# Side-chain swaps in a minibinder against a Rhodovibrio GAF domain protein

Our target is a GAF domain-containing protein from Rhodovibrio.

Target sequence: MPETRTAPPLPTDEAHRLAALRRVRMLDTPRELAFDRLTRLAARVGGVPMAAIAFLDRDRNWFKSSIGLPVSQVPRDQAFCAFTIANGSPLIVPDVAADRRFDEMVQGEHARGIGFYAGVPVRSPDGANVGTLCLLAPEPRPTFSNDDRANLRDIARLVEDEISRHAEGDLPIAADSKEIGWQPWL

Starting binder: MLSKSERIDLLIDTFLEMVDNKDKKKLKKMFKKFTKLSKKADSLDNEDELYEKFKKEMKKESKLSEKDVKRAFKIFLVIIRFLMRMLR

The two are predicted to dock like this:
Amino acid sequence: MPETRTAPPLPTDEAHRLAALRRVRMLDTPRELAFDRLTRLAARVGGVPMAAIAFLDRDRNWFKSSIGLPVSQVPRDQAFCAFTIANGSPLIVPDVAADRRFDEMVQGEHARGIGFYAGVPVRSPDGANVGTLCLLAPEPRPTFSNDDRANLRDIARLVEDEISRHAEGDLPIAADSKEIGWQPWL
Amino acid sequence: MLSKSERIDLLIDTFLEMVDNKDKKKLKKMFKKFTKLSKKADSLDNEDELYEKFKKEMKKESKLSEKDVKRAFKIFLVIIRFLMRMLR
Repeated sequence: MPETRTAPPLPTDEAHRLAALRRVRMLDTPRELAFDRLTRLAARVGGVPMAAIAFLDRDRNWFKSSIGLPVSQVPRDQAFCAFTIANGSPLIVPDVAADRRFDEMVQGEHARGIGFYAGVPVRSPDGANVGTLCLLAPEPRPTFSNDDRANLRDIARLVEDEISRHAEGDLPIAADSKEIGWQPWL
Repeated sequence: MLSKSERIDLLIDTFLEMVDNKDKKKLKKMFKKFTKLSKKADSLDNEDELYEKFKKEMKKESKLSEKDVKRAFKIFLVIIRFLMRMLR
């Protein structure tokens, strides 16, 4: 039975990467203003309608924070961020329709209509690439300059600080208690 | 595409949300002042001087912990670097 599957390549040492992702205890946690503010900053600095801070699990790309995206996660084989993680460095796709790596993926429900992607890996305290900070737009963006890359990387460093703080500290919002309440930007 | 002025205003609004500051005009003056200071300085040593000046200004505005002031400063620096790149 041919079940055709085209998936992004796996990163080096995926087992170590997934263990590091588990240790930061990020998956399926509530929204946090600290991450939402960084996603908003990235969208504004990048000048794009869609942005996310996402964590790449074994089978899914789960959004800790997103702007302009209608879902909270996507299958890993439909996630541009899986290519960024496998690459281990920033991935800039100026024109998705012109890039053959994504021909099958853009036929899927979640990647259809995306014309531009820029993603930067974000690391756990262990140094593993557990997620991404990414920018998306429906239209191609022919130029993503060195300044654009530097701006995105600067924000990614802030995201890494928040990941480290989350891994070392208390959970910011208890799922079953309103008494803890919302914490301002902290 | 937003104009330079509009992009600056949006970034200031983003920072206002982060530091719970109600005075947008005062914050605009603070960003202008620190952008000028950043242009005059060497990278690493200037950053320490900028932090001490930033901390002094933030103590006037709020009673944030030093940990929170440092977090706010890191965000502030990212915005300053963006503004310097955009304006050159």

Every structure and binding outcome here is a computational prediction, not a measurement.

## Design 1: D68Q and R85M

We begin in binder helix 4. D68 has no steady partner, while R85 rests on target D147 and A150, hydrogen-bonds to N151 and forms a salt bridge with D154.

Computed binding goes down sharply, so the starting binder remains the incumbent, our best so far. The pose shifts, Q68 grazes target Q183 and P184, and M85 keeps only the packing on D147. Losing arginine's polar bonds is a plausible cause, though the swaps are not separated.

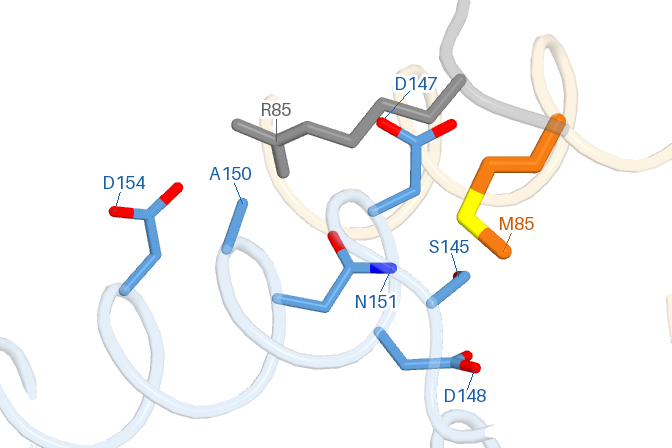
R85M near target D147, A150, N151 and D154, with the old side chain gray, the new one orange and target residues blue. In every panel, a dashed line is a polar contact in that particular model; some don't hold up in repeat predictions, and the text doesn't count them.

## Design 2: V78I and R81K

In the same helix, V78 packs against target D154 and L158, and R81 just brushes D154.

This pair is predicted to bind much more weakly, and we drop it. I78 meets target V45, D154 and I155, K81 has no steady contact, and binder R85 and R88 lose their salt bridges. Perhaps the extra bulk at 78 displaces the helix end, but either swap could contribute.

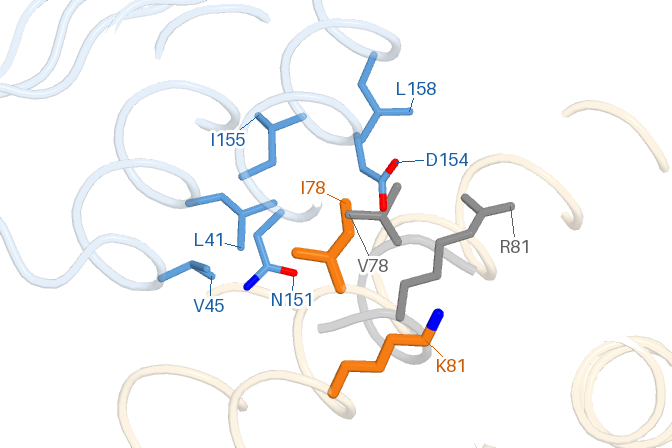
V78I and R81K with target V45, D154, I155 and L158.

## Design 3: M18L

Over in binder helix 1, M18 lies against target R37.

The swap is predicted to weaken binding, and methionine stays. L18 packs on target L41 instead, the pose moves, and the helix loses bonds to target R40 and R44. Branched leucine may fit less easily than flexible methionine.

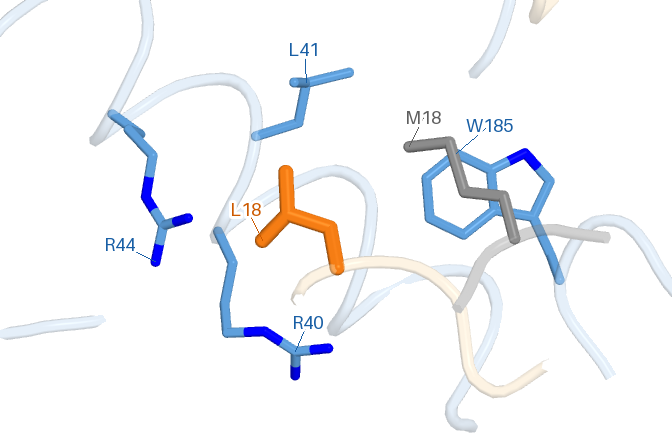
M18L near target R40, L41 and R44, with the old binder overlaid on the new pose.

## Design 4: L11M

L11, also in helix 1, packs against target V45.

Computed binding goes up, and this design becomes the incumbent. M11 lies against target R44. Binder E17 gains a salt bridge to R44 and M18 reaches target L41, although L10 loses a backbone hydrogen bond. The longer, unbranched side chain probably helps the helix settle.

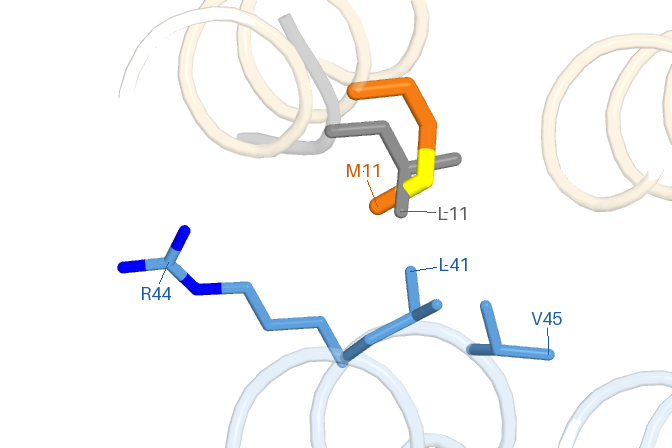
L11M with target L41, R44 and V45.

## Design 5: D20Q

In the incumbent, D20 sits in the loop after helix 1 and forms a salt bridge with target R37.

The swap is predicted to be deleterious, so we keep aspartate. Q20 only skims target W182 and W185, and in the shifted pose binder T14 and E17 lose their bonds to target R44. The negative charge seems to anchor this end.

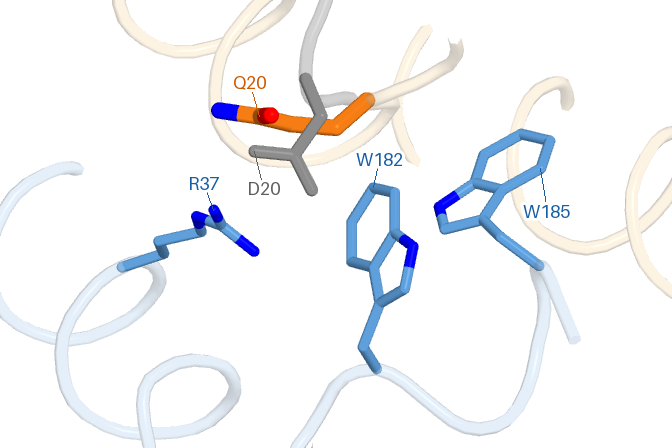
D20Q with target R37, W182 and W185.

## Design 6: D20Q and D23Q

Now we replace both D20, the partner of target R37, and D23, a loop neighbor with no steady contact.

The design is inferior by the score and is set aside. Neither glutamine holds the target, the pose shifts, and binder E17 loses its bonds to target R37 and R40. The missing charge at 20 could suffice to explain this.

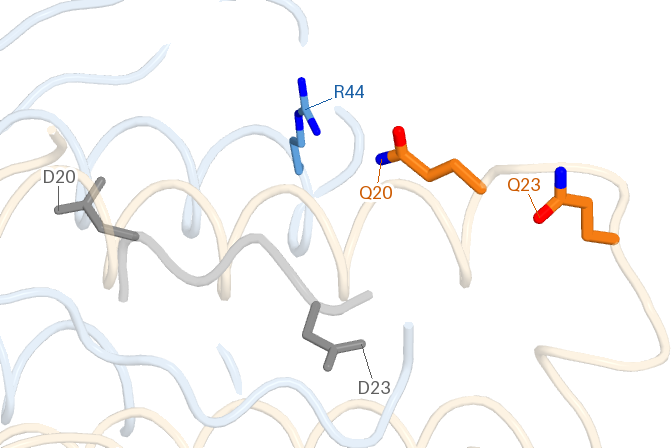
D20Q and D23Q with target R44, the old binder superimposed on the new pose.

## Design 7: A41K and R85K

Binder A41, in helix 2, has no steady contact. R85 engages target D147, A150, N151 and D154.

Together the swaps are predicted to weaken binding greatly, and the incumbent stands. K41 finds no partner. In a shifted pose, K85 pairs with target D148 and approaches the like-charged R141. Lysine may be unable to reproduce arginine's spread of hydrogen bonds, though we cannot exclude an effect of A41K.

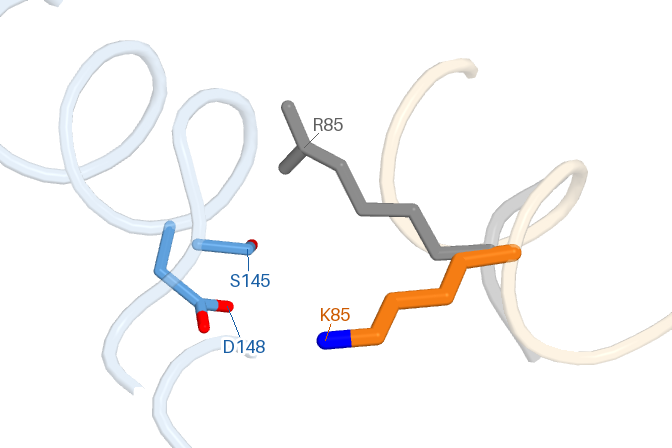
R85K with target S145 and D148, the old binder overlaid on the new pose.

## Design 8: K74I

K74, in binder helix 4, forms a salt bridge with target D161.

Computed binding falls steeply, so lysine stays. I74 packs on target D154 and L158, but the binder shifts and several helix 1 bonds break. Apparently, hydrophobic contact cannot replace the charge pair that positions the helix.

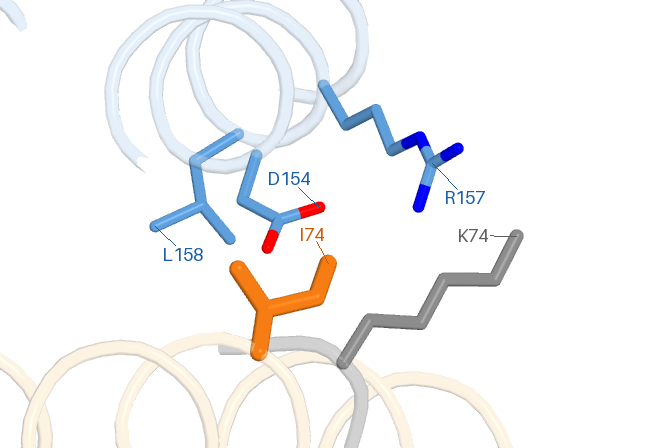
K74I with target D154, R157 and L158, the old binder superimposed on the new pose.

## Design 9: I79R

Further along helix 4, I79 packs against target L41.

This design is far inferior by the score, and we discard it. No reliable pose emerges, so we have no new contacts to read. Pushing a long, charged side chain against a hydrophobic patch is likely costly.

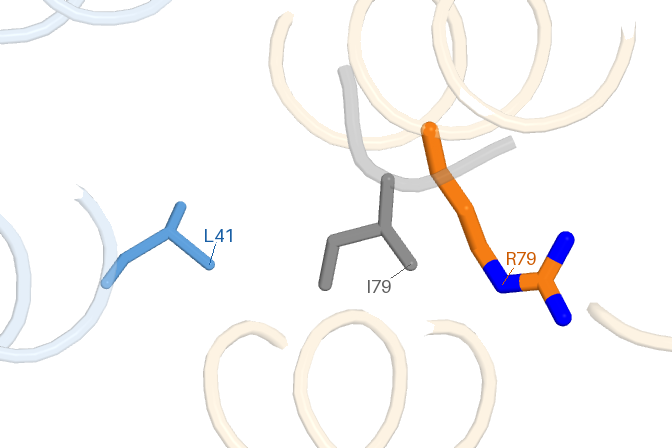
I79R with target L41.

## Design 10: R81N

In the incumbent, R81 of helix 4 only grazes target N151 and D154.

The swap is predicted to be neutral and is not carried forward. N81 brushes the same two residues, which suggests that this position contributes little.

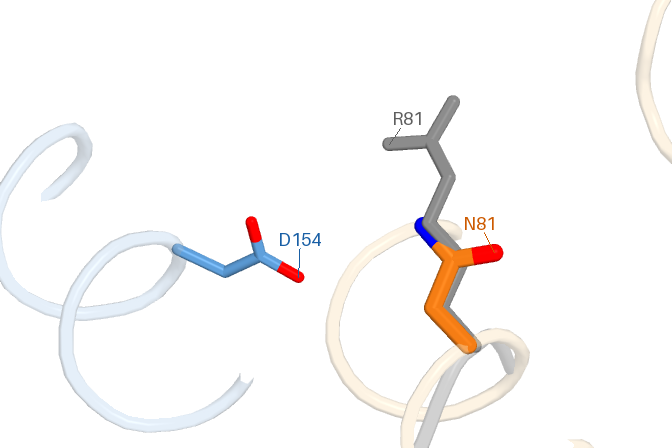
R81N with target D154, the old binder overlaid on the new pose.

## Design 11: K22S and K67R

Neither binder lysine, K22 in the loop or K67 in helix 4, has a steady target contact.

The design is predicted to bind more tightly, and we take it as the incumbent. S22 still has no partner. R67 forms salt bridges with target E168 and D170 and packs on R165 despite their shared charge. Extending the interface this way is a likely explanation, but neither swap is tested alone.

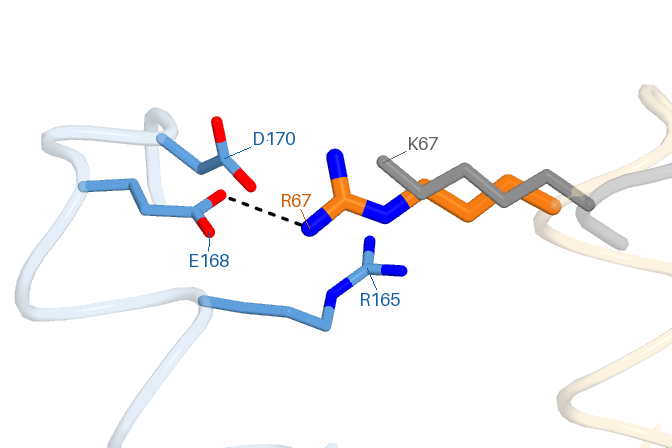
K67R with target R165, E168 and D170.

## Design 12: T14M

Back in binder helix 1, T14 packs on target L41 and R44 and hydrogen-bonds to R44.

The swap is predicted to be strongly deleterious, and threonine stays. M14 keeps the packing but loses the hydrogen bond, and the salt bridges from binder E17 to target R44 and from D20 to R37 disappear. The site seems to suit a small side chain with a hydroxyl.

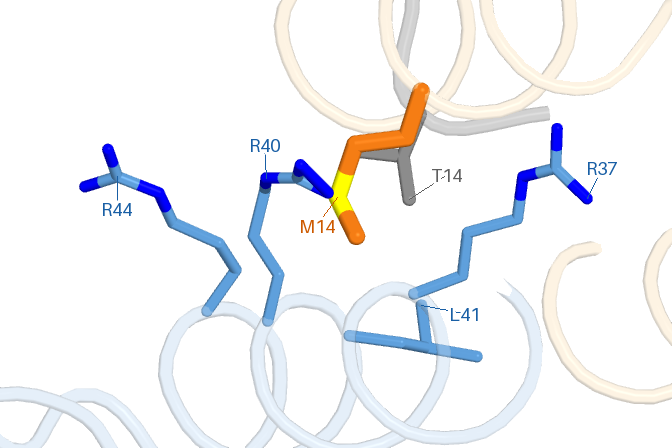
T14M with target R37, R40, L41 and R44.

## Design 13: D20Q and I75T

Binder D20 pairs with target R37, while I75, in helix 4, lightly touches target L158.

Computed binding goes down, leaving the incumbent in place. The pose shifts, Q20 has no steady partner, and T75 skims target L41, L158 and L186. The lost salt bridge may again matter, while the share due to I75T is unclear.

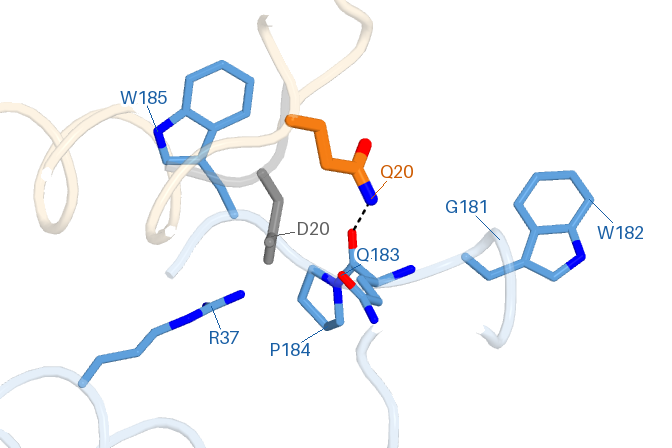
D20Q with target R37, W182 and W185.

## Design 14: D20S

Here a small serine replaces binder D20, the partner of target R37.

The design is predicted to bind more weakly and is not kept. S20 makes no steady contact. Since both serine and glutamine fall short, charge probably matters more than size.

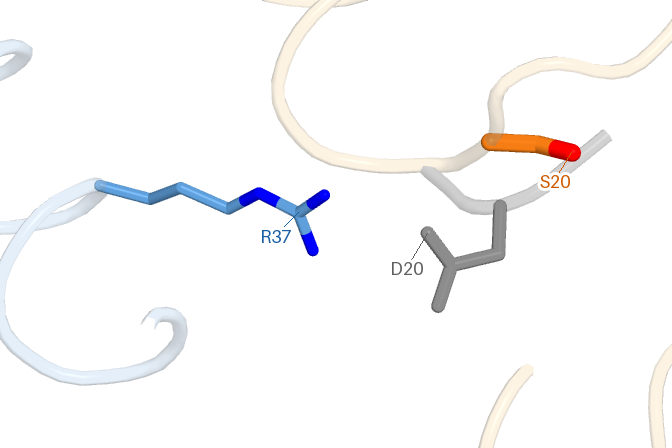
D20S with target R37.

## Design 15: D20Q

We return to glutamine alone in place of D20, the partner of target R37, now on the incumbent from design 11.

It is predicted to weaken binding severely, and we keep D20. Q20 finds no partner, and binder T14 loses its packing on target L41. This again points to the salt bridge, though the contacts do not clearly explain why the drop exceeds that in design 5.

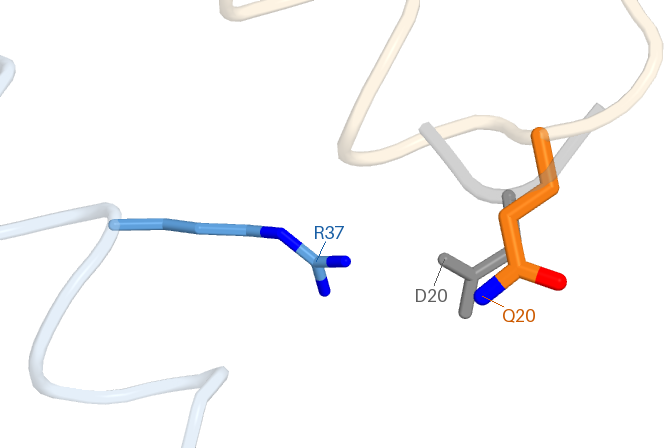
D20Q with target R37.

## The final design and what the target wants

The best overall is design 11, carrying L11M, K22S and K67R. It has a confidently modelled interface and is predicted to bind more tightly than the starting binder.

Final binder: MLSKSERIDLMIDTFLEMVDNSDKKKLKKMFKKFTKLSKKADSLDNEDELYEKFKKEMKKESKLSERDVKRAFKIFLVIIRFLMRMLR

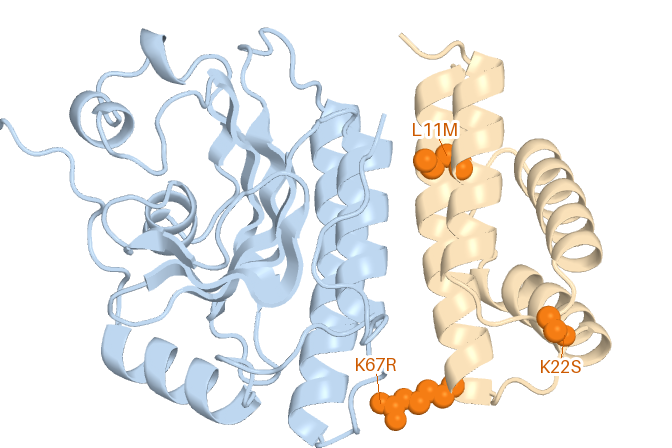
The whole final complex, with the target pale blue, the binder pale orange and the changed side chains as orange spheres.

The predictions favor a hydrophobic center covering target L41, V45 and L158, supplied by binder M11, M18, V78, I79 and F82. Flexible methionine suits positions 11 and 18, while small, hydrogen-bonding T14 suits target R44.

Around that center, they favor complementary charges. Binder E17 and D20 meet target R37, R40 and R44. Along helix 4, binder R67 pairs with target E168 and D170, R71 with E162, K74 with D161, R85 with D154, and R88 with D147. Position 81 appears more tolerant, at least of asparagine.

The predictions argue against removing the charge at 20 or 74, adding one at 79, or putting a long hydrophobic side chain at 14. They also favor keeping V78 and R85, although those are only ever changed alongside another swap.